Shaping a minibinder against a Vibrionaceae RNA-binding protein

The chemical problem at this site was a mixed surface: lysines and arginines, which are costly to remove from water, lay among aromatic, aliphatic and neutral polar groups. A binder had to cover the greasy parts without leaving buried charges or hydrogen-bonding groups unpaired. The target was an RNA-binding protein from Vibrionaceae, or possibly one domain of it, and the binder had 77 residues.

Target sequence: MELKSLHIPVNKIYWLQAASGDKGWEYRLYNERWISLLTNEDGSPKEFKDIQYKLGYPKKGDTSKILTFPWKGFKIIEDLVHPHFDNVPTKVFAIKLERD

Starting binder: HLSKAELKAQAMEQFKNGQTLTILGKEIPPAEFEEHIKIYYMIDEDEDLSDKKLEKLADGILDDFVQIFMDEAAADQ

Here is the predicted structure of the unmutated complex.
């Protein structure tokens, strides 16, 4: 069975940082939605074909707004302090944005 | 000006009623929004989802949609 891509929509600032190589991690809340997206029912990590890192919500076929990253897994950070979360220590998934 | 929570609630009500979602002047037909749900939750395109499941998934993804459109509107000002 062929693996599926993980689709990650972001705003323009983060998308451009990822395009330039200045953004190495994508942070998402450790919540029910992201647990279900990234882990199997037994809690083990899912595998993906790649990451489709999207500028907003492009029309189907508009590849000019998609960066493709290899899937290199995630780690869990218990107390991330980051401006995106108003510098409140936050449990997050950290998804690696690394080109080969 | 509507808050993020108000924009999300409006879009959810539009989706539940089969109406085009409008978020800060951007229009998303409900069929396109359902397609985005399936893509982001890695659900096969031809899989039928119950209304209850669609509403739960829509609620989860609308935080991202509304935030992205709010960020774009702020950047364009």
């Amino acid at each position: 069975m062929e693996l599926k891509s993980l689709h990650i929509p972001v705003n323009k600032i983060y998308w451009l940082q990822a395009a330039s190589g200045d953004k190495g991690w994508e942070y998402r809340l450790y919540n029910e939605r992201w647990i279900s997206l990234l882990t199997n029912e037994d809690g083990s990590p899912k595998e993906f074909k790649d990451i489709q890192y999207k500028l907003g919500y492009p029309k189907k076929g508009d590849t000019s707004k998609i960066l493709t990253f290899p899937w290199k897994g995630f780690k869990i950070i218990e107390d991330l302090v980051h401006p995106h979360f108003d510098n409140v220590p936050t449990k997050v998934f950290a998804i690696k944005l690394e080109r080969d | 000006h509507l808050s993020k929570a108000e924009l999300k609630a409006q879009a959810m009500e539009q989706f539940k009623n089969g109406q085009t979602l409008t978020i800060l002047g951007k229009e998303i037909p409900p069929a396109e929004f359902e397609e985005h749900i399936k893509i982001y939750y890695m659900i096969d395109e031809d899989e039928d989802l119950s209304d209850k499941k669609l509403e739960k998934l829509a609620d989860g993804i609308l935080d991202d949609f509304v935030q992205i459109f709010m960020d774009e509107a702020a950047a364009d000002q």

Nothing here came from a binding measurement; structures and outcomes alike were predicted.

The starting binder faced the target with helix 2, helix 3 and the loop between them. Each step made one or two substitutions in the parent sequence, meaning the best design up to that point, and was judged against it.

Step 1. We begin with D64L, in binder helix 3, where the aspartate formed salt bridges with target R28 and R33. Relative to the parent sequence, D64L made the predicted interaction far weaker, and it was dropped. The variant could not be placed reliably on the target. Leucine is roughly aspartate's shape without its charge, so the likely cost was leaving those arginines without their partner.

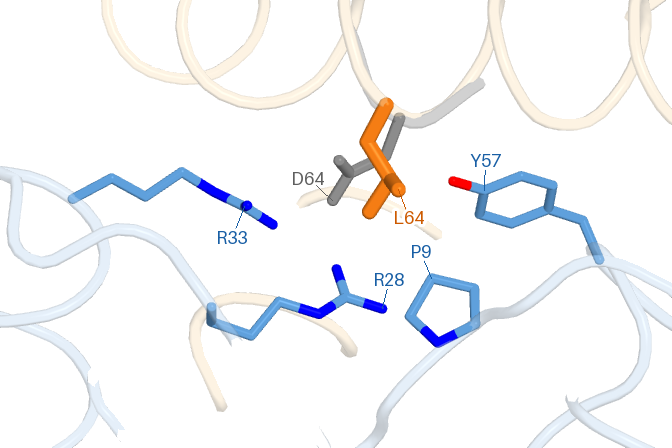
D64L laid onto the parent's pose, with the old side chain gray, the new one orange, and target P9, R28, R33 and Y57 blue. Dashes in these pictures mark polar contacts in a single prediction; only those that persist from model to model count as bonds in the text.

Step 2. M42L changed a binder loop residue that rested against target K4 and F48. With M42L, predicted binding came out about equal to that of the parent sequence, so methionine stayed. The leucine touched target L37 and F48 and made a backbone hydrogen bond with K4, while binder Y41 lost its contact with target L37. Apparently either hydrophobic side chain could serve this patch.

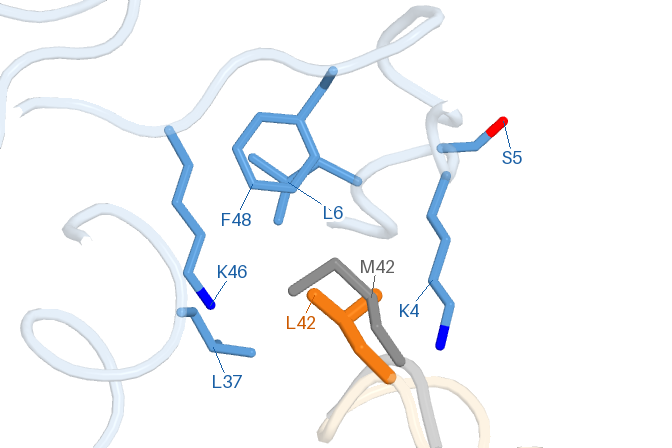
M42L beside target K4, L6, L37 and F48.

Step 3. I61T put a smaller, polar residue in helix 3, where isoleucine only grazed target R33 and Y57. Computed binding was essentially unaffected, and the parent sequence stood. Threonine still brushed target Y57, and binder M42 gained a backbone hydrogen bond with target K4. The isoleucine had probably contributed too little to be missed.

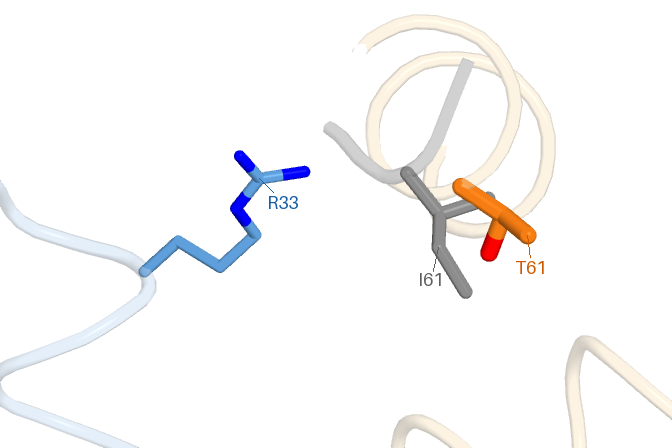
I61T near target R33.

Step 4. E72D shortened a helix 3 glutamate that had no persistent contact with the target. This left the predicted affinity far higher, and the variant became the parent sequence. The aspartate lay against target N11 and hydrogen-bonded to the backbone of K12, and binder I68 now reached target N11 too. Notice that the charge had not changed. Removing one methylene plausibly placed the carboxylate where the backbone could donate a hydrogen bond, with less flexibility to give up on binding.

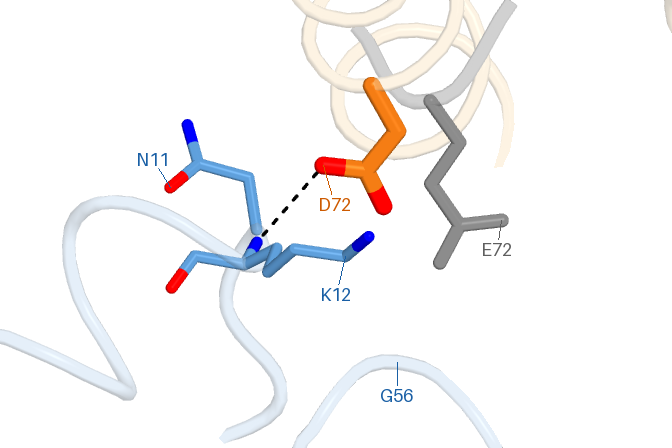
E72D with target N11, K12 and G56.

Step 5. D64F+F65Y altered neighbors in helix 3. The aspartate paired with target R28 and R33, while the phenylalanine leaned on target Y57 and shared a backbone hydrogen bond with it. Relative to the parent sequence, the pair made the modelled interaction much weaker and was set aside. No trustworthy bound arrangement emerged. Losing the acid would fit step 1, although the added hydroxyl at position 65 could also have contributed.

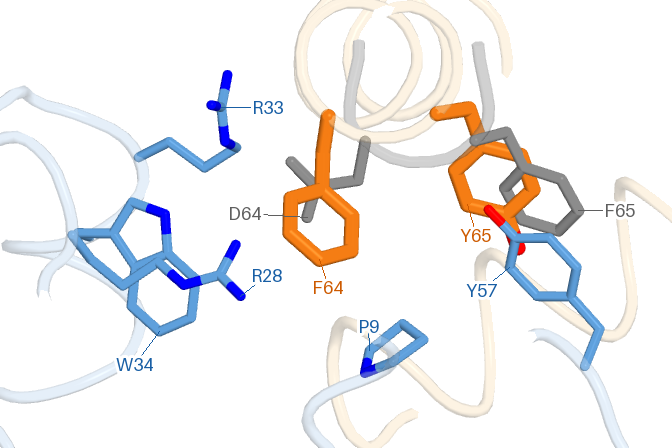
D64F+F65Y among target P9, R28, R33, W34 and Y57.

Step 6. E32Y+D72L replaced a helix 2 glutamate, salt-bridged to target K59, and the aspartate that engaged target N11 and K12. With these substitutions, predicted binding came out far weaker than for the parent sequence, which was retained. The binder's position was too uncertain to assign contacts. A leucine side chain cannot accept a hydrogen bond from the target backbone, which offered one explanation, but the salt bridge had been removed at the same time.

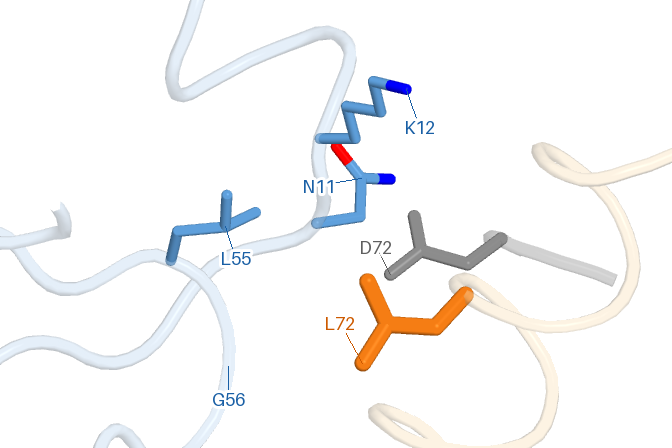
D72L near target N11, K12, L55 and G56.

Step 7. D44V+D72T exchanged the loop aspartate that paired with target K4, along with the aspartate at target N11 and K12. Predicted binding suffered badly, and neither substitution was kept. Again there was no dependable model of the complex. Valine cannot form a salt bridge, and threonine's hydroxyl may have been a poor stand-in for a carboxylate; either change, or both, could have been responsible.

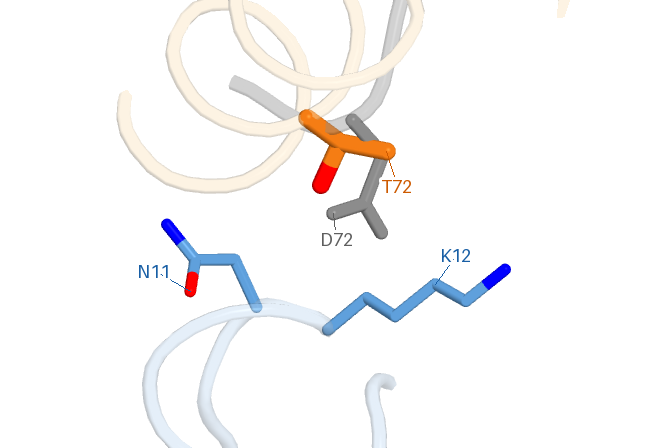
D72T beside target N11 and K12.

Step 8. D72Q changed only the aspartate that touched target N11 and bonded to the K12 backbone. It left the expected affinity far lower, so aspartate remained. Glutamine hardly reached target K12, and binder I68 lost target N11. Binder Y40 also traded a hydrogen bond to target R33 for contacts with H7, K54 and Y57. Glutamine has the length of the original glutamate, and both fared much worse than aspartate, suggesting that this position needed a short, well-placed acceptor.

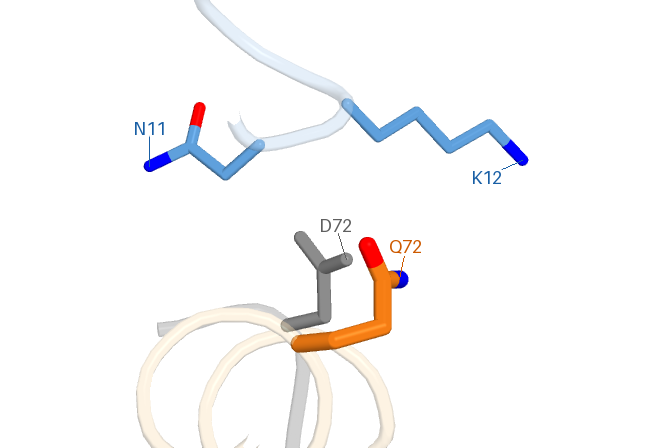
D72Q with target N11 and K12.

Step 9. K53Q removed a positive charge from a helix 3 position with no lasting target contact. Relative to the parent sequence, it made the predicted interaction neither stronger nor weaker, and it was not adopted. Glutamine likewise found no steady partner. Binder Y40 shifted its contacts just as in step 8, this time without a penalty, which suggested that the earlier loss had arisen around position 72.

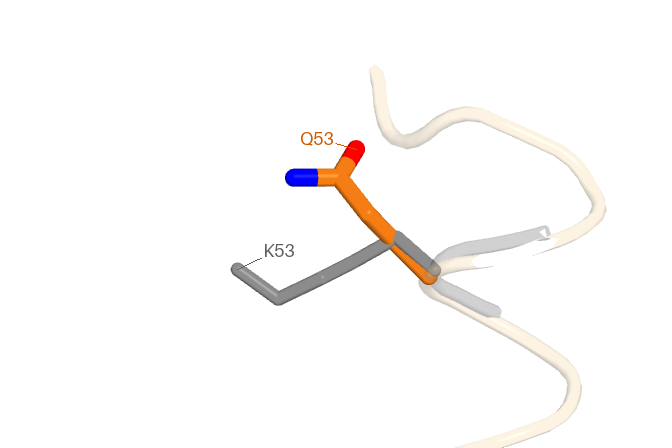
K53Q, with no target residue near enough to be drawn.

Step 10. Y40F+I61L involved both interface helices. The helix 2 tyrosine sat against target P9 and L37 and hydrogen-bonded to R33, while the isoleucine skimmed target Y57. With this pair, computed binding came out stronger, and both substitutions entered the parent sequence. F40 nestled among target P9, R33, W34 and L37, whereas L61 made only glancing contact with target R33 and Y57. Binder Y41 gained a hydrogen bond to target R33, and binder D64 lost its salt bridge to target R28. A ring without a hydroxyl may have suited this largely nonpolar patch, but neither substitution was tried alone.

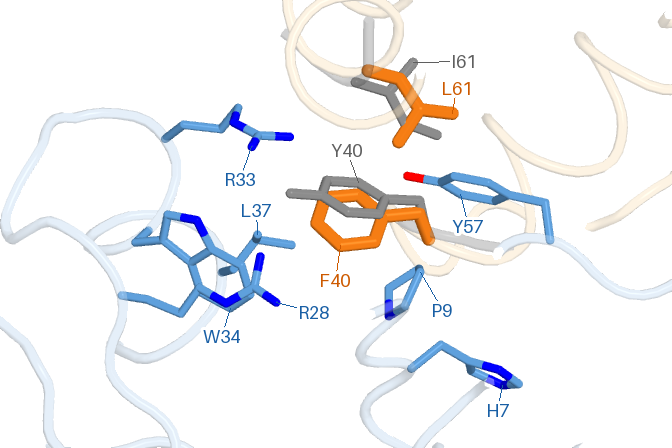
Y40F+I61L among target P9, R28, R33, W34, L37 and Y57.

Step 11. H36R+F69W changed residues near target Y57: the histidine pressed on it from helix 2, and the phenylalanine just reached it from helix 3. Modelled binding suffered severely, and the pair was discarded. No reliable placement was found. Arginine may have been repelled by the basic surface, or tryptophan may have been too bulky, but there were no contacts to decide between these ideas.

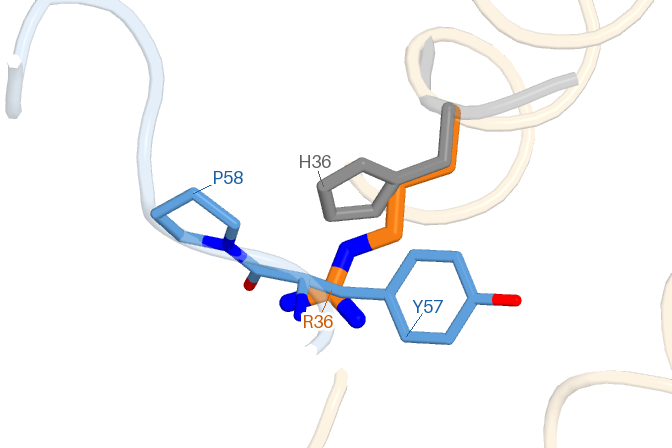
H36R laid onto the parent's pose, beside target Y57 and P58.

Step 12. F65I replaced the helix 3 ring that lay against target Y57 with a branched aliphatic chain. It seemed to leave predicted affinity where it was, and the parent sequence was unchanged. Isoleucine kept the contact with target Y57. Binder G60 gained a backbone hydrogen bond with target R33, while binder Y41 lost its own bond to that arginine. An aromatic ring was apparently not required at position 65.

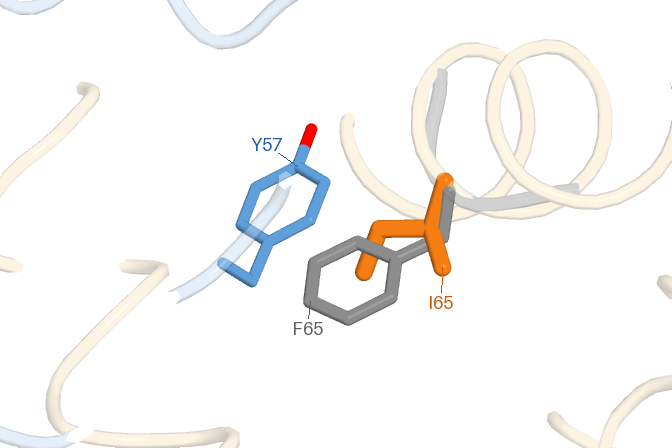
F65I next to target Y57.

Step 13. D71N neutralized a helix 3 aspartate that both touched and hydrogen-bonded to target N11. Relative to the parent sequence, D71N made the computed interaction weaker and was rejected. Asparagine stayed against target N11, but the hydrogen bond was gone. Since these side chains are almost the same size, the likely difference was that a carboxylate accepts a hydrogen bond more strongly than an amide does.

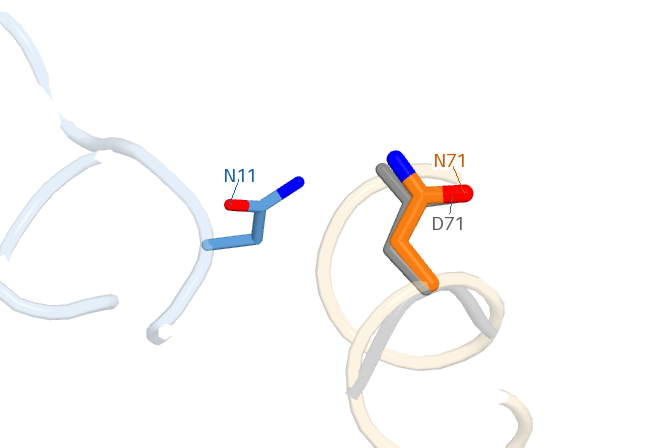
D71N next to target N11.

Step 14. E35P+F40Y made two changes in helix 2. The glutamate lay along target K60 in a salt bridge, and the phenylalanine contacted target P9, R33, W34 and L37. With this pair, predicted binding came out far weaker than for the parent sequence, and neither change was carried forward. The complex could not be modelled with confidence. Proline tends to disrupt helices, and earlier parents had accommodated tyrosine at position 40, so proline was the likelier cause, though the returning hydroxyl may have added to the loss.

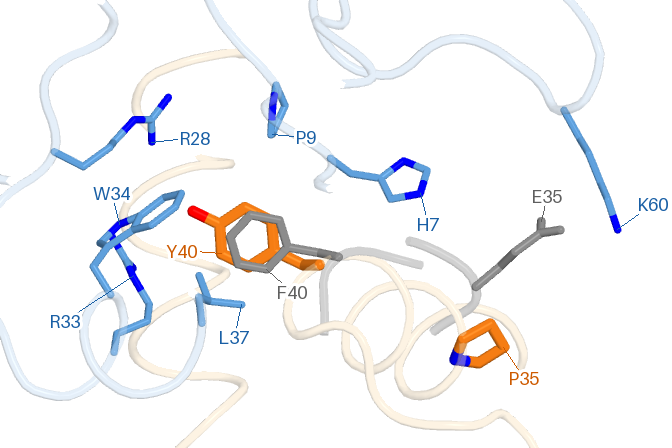
E35P+F40Y with target P9, R33, W34, L37 and K60.

Step 15. F65M put a flexible, unbranched chain in place of the ring resting on target Y57. Predicted binding improved, and this variant became the parent sequence. Methionine still contacted target Y57. Binder M42 gained target L6 and L37, while binder F40 gained a backbone hydrogen bond with target R33 but lost P9 and W34. The salt bridge from binder E32 to target K59 also disappeared. Since isoleucine had brought no gain, methionine's flexibility may have let the interface settle differently, although these mixed changes gave no single explanation.

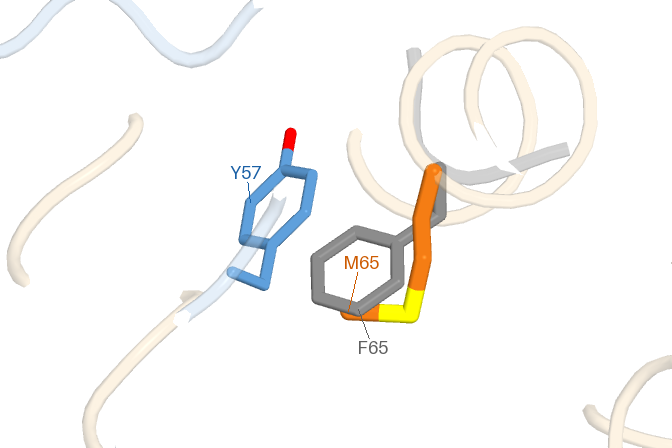
F65M beside target Y57.

Step 16. I68M changed the helix 3 isoleucine seated on target P9, V10 and N11. It left the computed affinity far lower, and isoleucine was retained. Methionine kept those partners and added target Y57, while binder M42 exchanged target L6 for K4. However, binder D71 lost both its hydrogen bond and its packing with target N11. The longer chain may have disturbed that neighboring interaction, whose value step 13 had suggested.

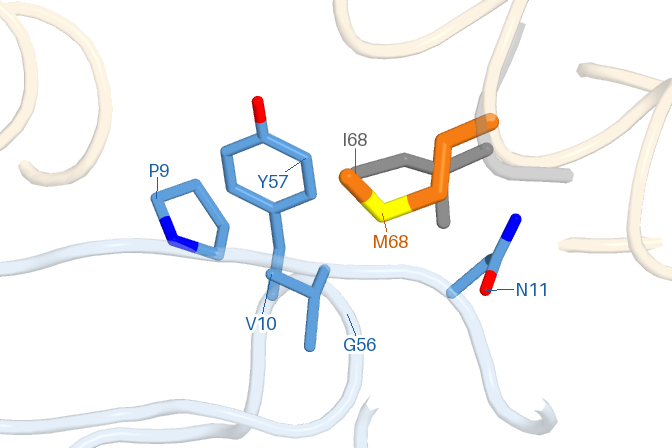
I68M among target P9, V10, N11, G56 and Y57.

Step 17. E35D shortened a helix 2 glutamate that by now only brushed target K60. Relative to the parent sequence, it made the predicted interaction neither stronger nor weaker, so glutamate stayed. Aspartate had no consistent target contact, and presumably little had been there to lose.

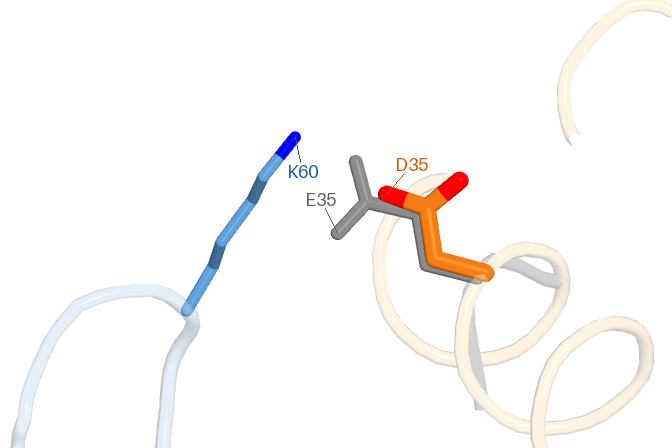
E35D near target K60.

The best design in the series was that of step 15, carrying Y40F+I61L+F65M+E72D, and its predicted binding was far stronger than that of the starting binder.

Final binder: HLSKAELKAQAMEQFKNGQTLTILGKEIPPAEFEEHIKIFYMIDEDEDLSDKKLEKLADGLLDDMVQIFMDDAAADQ

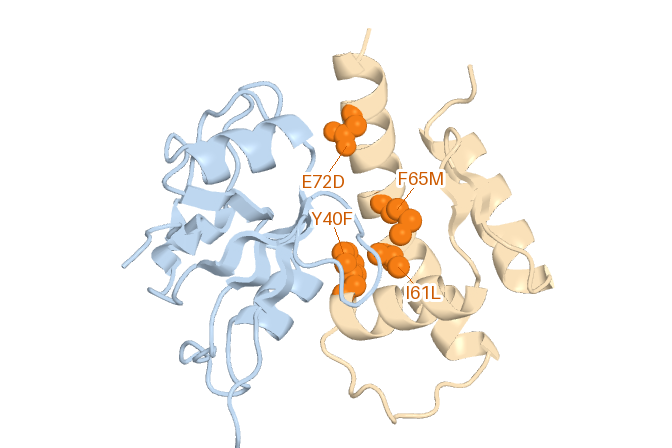
The whole final complex, with the target pale blue, the binder pale orange, and the side chains that differ from the start as orange spheres.

So what did this target want from a binder? The predictions most clearly favored a close fit between helix 3 and the target stretch from P9 to K12. That meant aspartate at binder position 72 to meet the target K12 backbone, aspartate at 71 to hydrogen-bond with target N11, and a compact isoleucine at 68. They also favored an acid at 64, which in the confidently modelled final complex paired with target R28 and hydrogen-bonded to Y57.

Around those positions, the predictions favored nonpolar packing. Methionine did best of the residues tried at 65, joining binder H36 and L61 around target Y57. Phenylalanine at 40, against target R33, was favored together with leucine at 61, and either methionine or leucine served at 42 against target F48. Binder I39 and Y41 rested on target H7 and R33, and binder D44 and E45 paired with target K4 and K60, though none of these was tested alone.

The predictions argued against removing the acids at 64, 71 and 72, against longer side chains at 68 and 72, and, less certainly, against proline in helix 2. On this basic surface they favored negative charge placed at the right reach, where a single methylene could make a large difference.